Biochemist: The starting design is an 81-residue minibinder: SNFKMTKKARKIAGIEAGKLLTSGDIKEFEQGLDIVFDAIAASYEDGEEVIKHAIKEAEKSDAENKEYVLMLLRNLLYMVQ

Its target is a PAS domain S-box protein from Flavobacteriaceae bacterium HL-DH10, or one domain of it: MFQQDQEIFNILLETVSEGVIIADSHQRIMETNTSAETIFGYTKKEFLNKKLNYLTPSNYHTSHSLYLKKLIQIGKRRKLGKALDIFALKKNGTIFPIEVELNPFTIHNKTYVMVVFKDVSEKKRLKKT

The predicted pose of the binder on its target:
């Protein structure tokens, strides 16, 4: 039962085409899917040593952590259903735009956030034409 | 609401938030966030007006974090509309 539940979770995590990152209440990354790894250029192991703010430009790590904290506090599930545009930072140092949905959830009185995102670099480049 | 924020008060709050967010000081950045999120918590109408004024003020800034602050504020504006 327990092992079967983890296998089903992992399968579902890989069925979405968007990047998925799950973080705890301290914004520490706990899970990623393959799409997130491909988009950012990190392996899962590399992701699991990071907080969410590390995925933003380094000049704004503290500012971004404060912003995320406020979003999570005010964002009830229904309020944060809209995608947000942010700048993210790949392992190779490339800054790129993503559309992000933040979905807080609670299991056994512990709060987590599921971050669903997609790289919109190509979409924004085409709109400039 | 019991909170009596006039149009003038929303404008003053928005300008103050825009200046604090782009000041280059992290404590002032947090204070600017507090102004914006307190307005959103009070009502989406107060939040929207405060955010619009904060955007106008941030657009005037020469701060290194200007574009980050504008991205942040535009996301919040979209959220409350």
């Amino acid at each position: 039962m327990f092992q079967q539940d983890q296998e089903i979770f992992n399968i579902l995590l890989e069925t979405v085409s968007e990047g998925v990152i799950i973080a705890d209440s301290h914004q520490r990354i706990m899970e990623t899917n393959t799409s997130a790894e491909t988009i950012f250029g990190y392996t899962k192991k590399e992701f699991l040593n990071k907080k969410l703010n590390y995925l933003t430009p380094s000049n704004y790590h503290t500012s971004h952590s404060l912003y995320l904290k406020k979003l999570i506090q005010i964002g009830k599930r229904r309020k944060l259903g809209k995608a947000l545009d942010i700048f993210a930072l790949k392992k190779n140092g490339t800054i790129f735009p993503i559309e992000v949905e933040l979905n807080p959830f609670t299991i056994h009185n512990k709060t987590y956030v599921m971050v669903v995102f997609k790289d919109v670099s190509e979409k924004k480049r085409l709109k400039k034409t | 609401s019991n909170f009596k924020m006039t149009k003038k008060a929303r404008k003053i709050a928005g300008i103050e938030a825009g200046k604090l967010l782009t000041s280059g000081d992290i404590k002032e950045f947090e204070q600017g966030l507090d102004i914006v999120f307190d307005a959103i918590a009070a009502s989406y109408e107060d939040g929207e007006e405060v955010i619009k004024h904060a955007i106008k003020e941030a657009e005037k800034s020469d701060a290194e974090n200007k574009e980050y602050v504008l991205m942040l504020l535009r996301n919040l504006l979209y959220m409350v509309q």

How does the binder sit?

Structural biologist: Its helix 2 lies along the target's helical stretch from T62 to I74, while helix 4 reaches target Y60, H64, Y67 and the strand from L84 to F87. Every structure and outcome here is predicted rather than measured, so real binding may differ.

Biochemist: Each step mutates the parent sequence, the best binder so far. Does F37Y tend to improve or spoil binding?

Structural biologist: It is predicted to spoil it. Binder F37 rests against target Y67, K70, L71 and I74. Tyrosine picks up Q73 but loses Y67 and L71, perhaps because its hydroxyl suits that hydrophobic patch poorly.

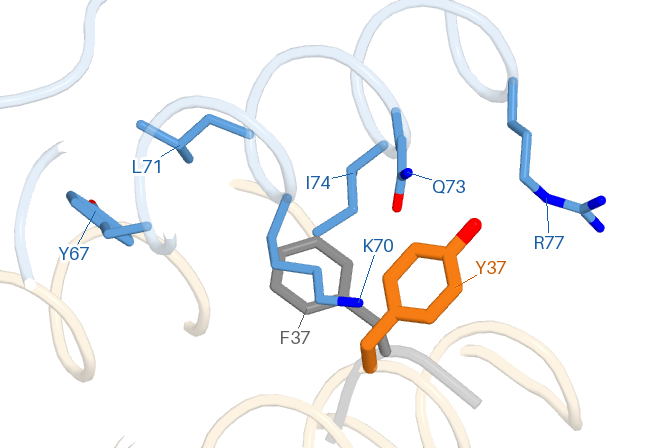
F37Y, with the old side chain gray, the new one orange, and target residues including Y67, K70 and I74 blue. Only one of the repeated predictions is pictured each time, with dashes for its possible hydrogen bonds; a bond that most other predictions lack is treated as absent in the text.

Biochemist: Tell me whether N75V gains or loses affinity.

Structural biologist: It loses predicted affinity. Binder N75 touches target L84 and hydrogen-bonds to the D85 backbone. Valine's side chain cannot make that bond and meets target F87 instead.

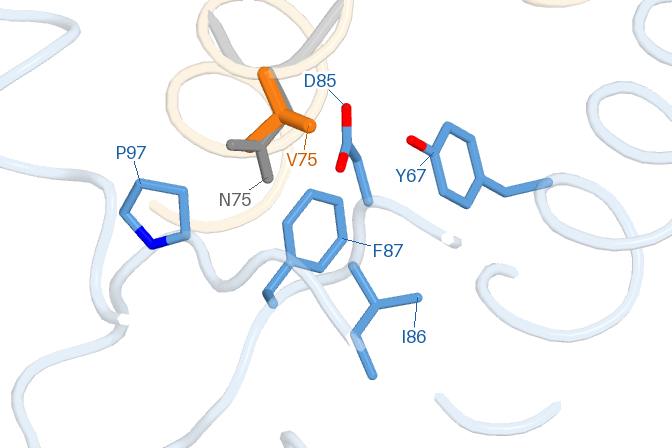
N75V near target D85, I86 and F87, with the old binder overlaid on the new pose.

Biochemist: Is L72I an upgrade or a downgrade?

Structural biologist: A predicted upgrade, so it enters the parent sequence. Both side chains lean on target Y67, and the contacts don't explain the gain.

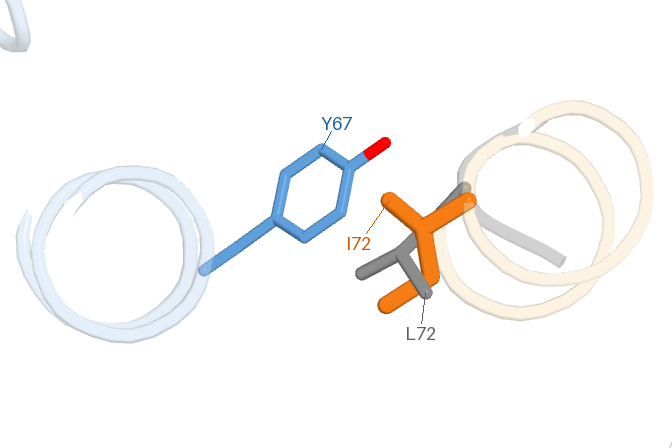
L72I beside target Y67.

Biochemist: Should Y68F+Y78S be considered a gain-of-binding variant?

Structural biologist: No, modelled binding is about the same, and neither mutation is kept. Binder F68 still touches target Y60, S63 and H64, but lacks tyrosine's hydrogen bonds to H64. Binder S78 only grazes target K82, which Y78 held through packing and a backbone hydrogen bond.

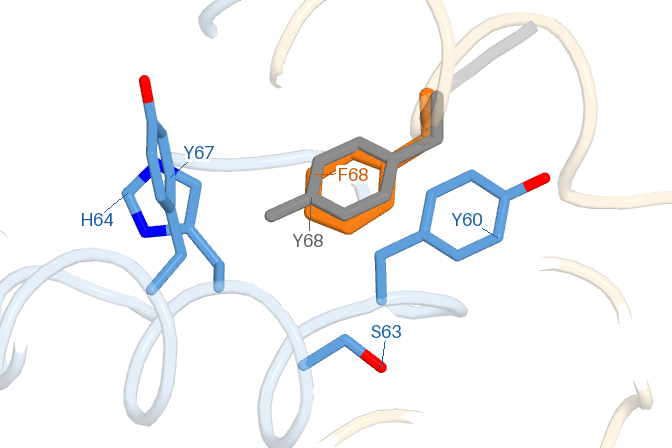
Y68F among target Y60, S63 and H64.

Biochemist: Does N2S+Y44D improve or spoil binding?

Structural biologist: It is expected to improve it, and both mutations carry forward. Binder Y44 lay against target R78, whereas D44 forms a salt bridge with it. Binder position 2 has no lasting contact either way, so the charge pair is the likelier cause, though neither mutation is tested alone.

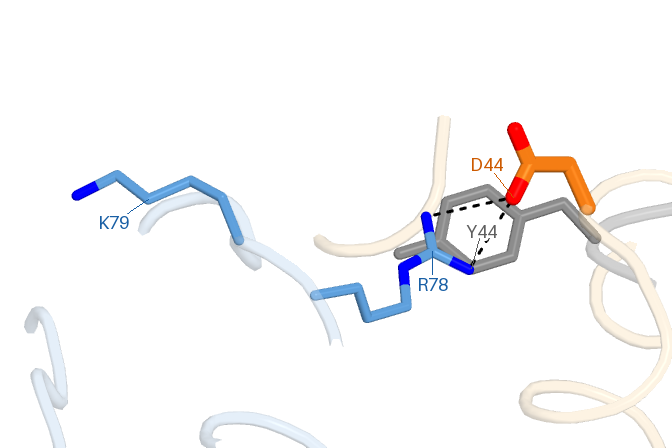
Y44D near target R78 and K79.

Biochemist: Does N75T gain or lose affinity?

Structural biologist: It loses a great deal in the prediction. In this parent sequence, binder N75 hydrogen-bonds to the backbone of target L84. Threonine simply touches target I86; though polar, it may be too short to replace the amide.

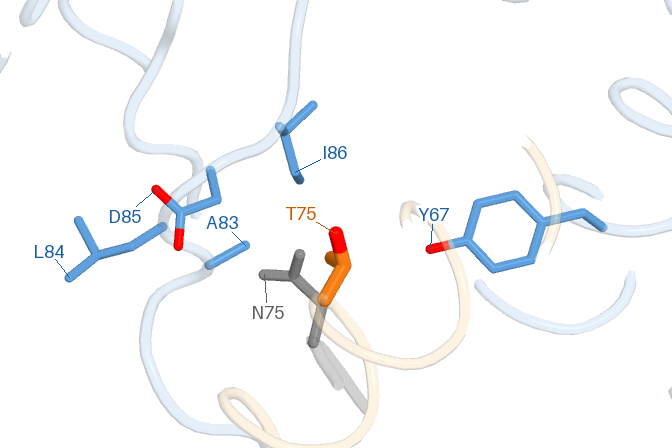
N75T beside target L84, D85 and I86.

Biochemist: For binding, is Y68E an upgrade or a downgrade?

Structural biologist: A large predicted downgrade. Glutamate hydrogen-bonds to target S63 and H64, but gives up the ring's packing against them and the bond to the H64 backbone. Polar contacts apparently cannot replace the aromatic surface.

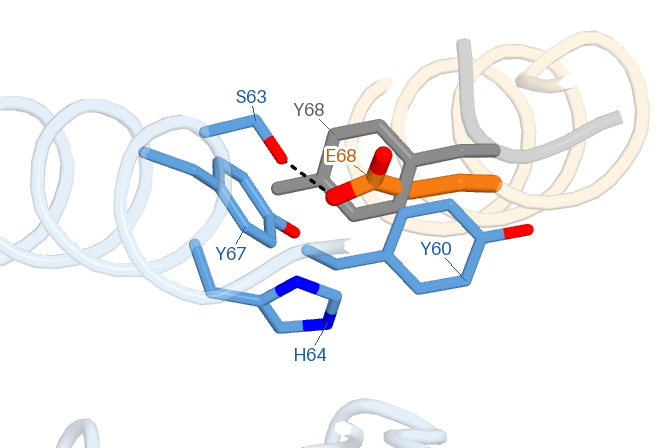
Y68E among target Y60, S63 and H64.

Biochemist: Should L76H count as a gain of binding?

Structural biologist: No, it loses modelled binding. Binder L76 only brushes target Y67 and L71, while histidine packs against Y67 and hydrogen-bonds to it. However, the salt bridge from binder D44 to target R78 disappears, which may outweigh the new contacts.

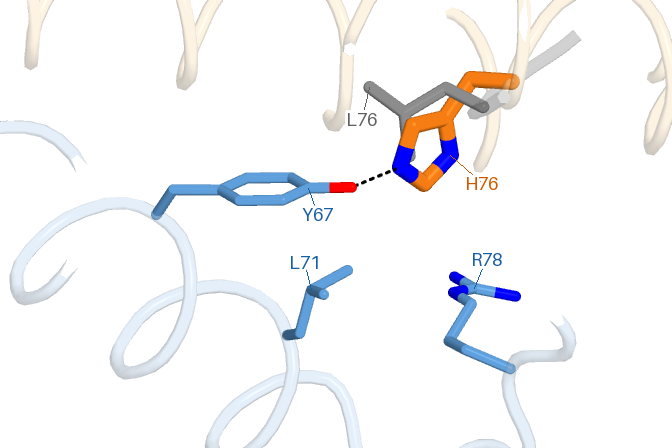
L76H near target Y67, L71 and R78.

Biochemist: Does A41S tend to improve binding or spoil it?

Structural biologist: The prediction suggests neither, so alanine stays. Serine trades a faint touch on target I74 for a hydrogen bond to target R77, with no evident benefit.

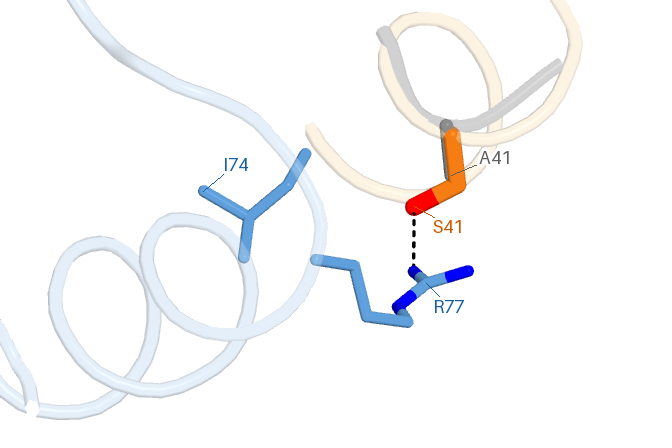
A41S beside target I74 and R77.

Biochemist: Tell me whether I26R gains or loses affinity.

Structural biologist: It loses computed affinity. Binder I26 covers target T62, S63 and L66, while arginine keeps only T62. A compact hydrophobic group probably fits this helical surface better than a long, charged one.

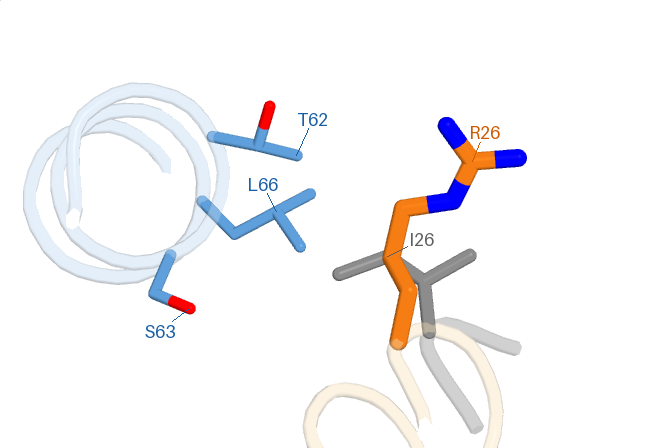
I26R near target T62, S63 and L66.

Biochemist: Is I72F an upgrade or a downgrade?

Structural biologist: Neither; it is a predicted sideways move, and isoleucine stays. Phenylalanine also lies against target Y67 and adds a backbone hydrogen bond to it. Elsewhere, binder M71 gains contact with the target strand while binder L33 and I40 lose contacts, so the changes may cancel.

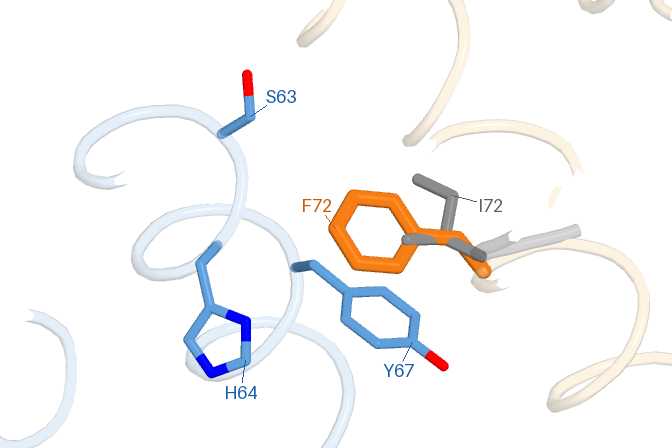
I72F near target S63, H64 and Y67.

Biochemist: Is F37I a gain-of-binding variant?

Structural biologist: No, predicted binding falls sharply. Isoleucine keeps target K70 and I74 but loses Y67 and L71. Being hydrophobic seems insufficient without the phenyl ring's reach.

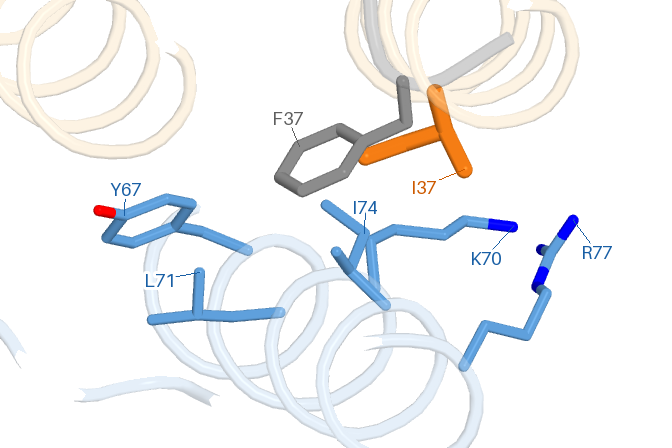
F37I among target Y67, K70, L71 and I74.

Biochemist: Does I35A improve or spoil binding?

Structural biologist: It improves predicted binding and joins the parent sequence. Neither side chain touches the target consistently, though binder M71 gains target D85, I86 and F87 as some other contacts lapse. The helices may settle differently, but I72F makes the same M71 gains without benefit, so the cause is unclear.

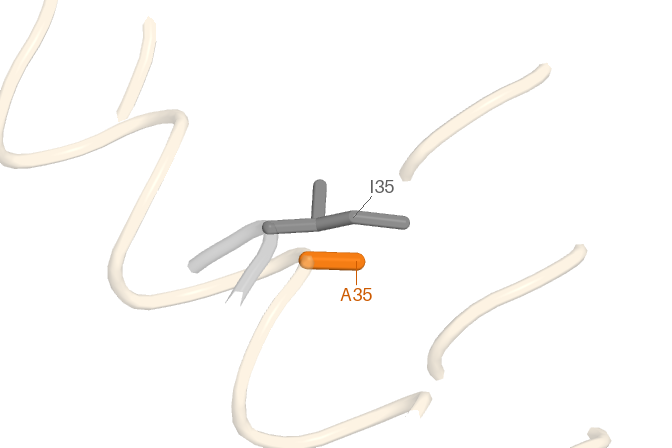
I35A, with no target residue close enough to show.

Biochemist: Does L33Y+V80D gain or lose affinity?

Structural biologist: It loses heavily in the prediction. Binder L33 sits against target L66, Y67 and K70, and binder V80 just skims target R78. The variant cannot be placed reliably on the target, so its contacts are unknown and neither mutation can be blamed alone.

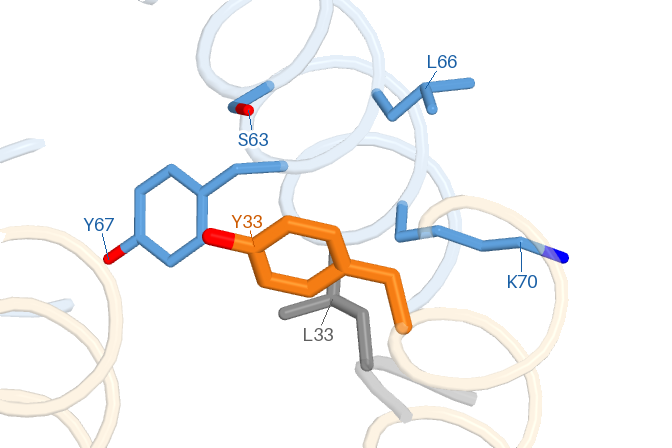
L33Y with target S63, L66, Y67 and K70.

Biochemist: Is F37M an upgrade or a downgrade?

Structural biologist: A steep computed downgrade. Binder F37 now spans target K70, L71 and I74, but methionine retains only K70. A flexible chain seems a poor substitute for the broad, rigid ring.

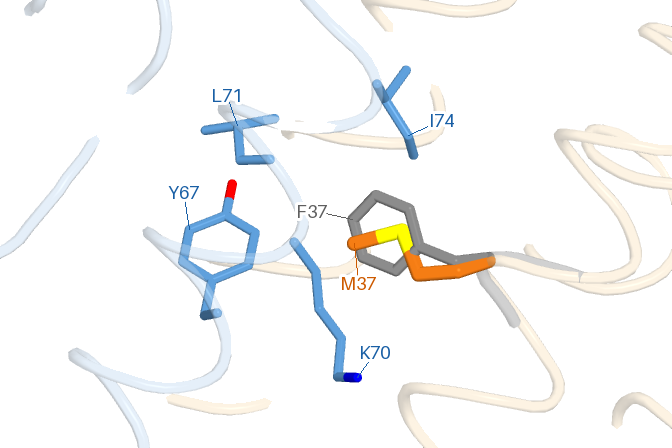
F37M near target K70, L71 and I74.

Biochemist: Should I72L be considered a gain of binding?

Structural biologist: No, restoring leucine loses predicted binding, in agreement with the earlier step. Both residues touch target Y67, but binder M71 loses target D85 and F87, and binder N75 loses a hydrogen bond to target Y67. The effect may pass through these neighbours.

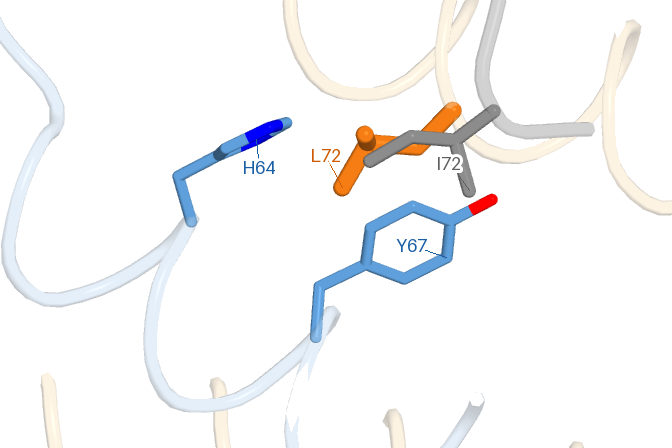
I72L beside target H64 and Y67.

Biochemist: Does Y68F alone tend to improve or spoil binding?

Structural biologist: It is expected to spoil it. The ring keeps its packing, but the hydrogen bonds to the side chain and backbone of target H64 vanish. Since Y68F+Y78S is neutral in an earlier parent sequence, the hydroxyl's value probably depends on context.

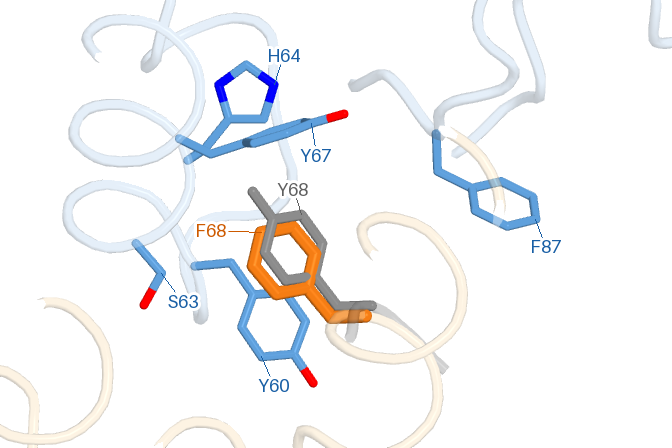
Y68F among target Y60, S63, H64 and F87.

Biochemist: Which design is best overall?

Structural biologist: The one carrying N2S+I35A+Y44D+L72I, which has a confidently modelled interface and is predicted to bind far better than the start: SSFKMTKKARKIAGIEAGKLLTSGDIKEFEQGLDAVFDAIAASDEDGEEVIKHAIKEAEKSDAENKEYVLMILRNLLYMVQ

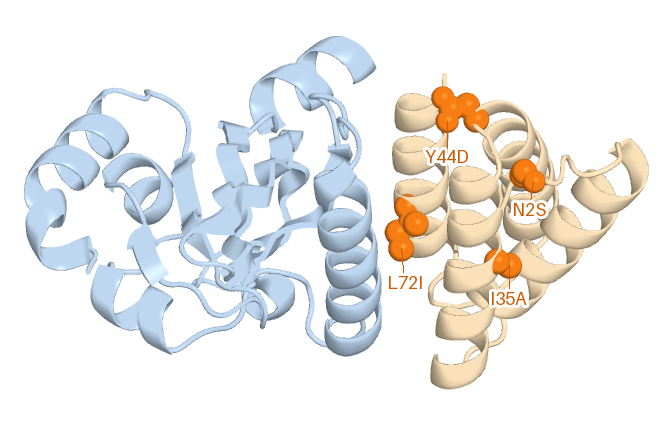
The final complex, with the target pale blue, the binder pale orange and the mutated side chains as orange spheres.

Biochemist: What does this target want from a binder?

Structural biologist: The predictions favor a hydrophobic face of binder I26, L33 and F37 along the target's helical stretch, with phenylalanine ahead of every replacement tried at 37. Beside it, the binder's acidic D34 and D44 pair with target K70 and R78.

On helix 4, they favor Y68, whose ring and hydroxyl both engage target H64, and isoleucine or phenylalanine over leucine at 72, against target Y67. Binder M71 packs along the target strand, and the N75 amide bonds to that strand's backbone. Away from the interface, alanine is preferred to isoleucine at binder position 35.

In the binder, they argue against arginine at 26, glutamate at 68, valine or threonine at 75, histidine at 76, and the pair L33Y+V80D. An added hydrogen bond is no assurance of better predicted binding, especially when existing packing or a salt bridge is lost.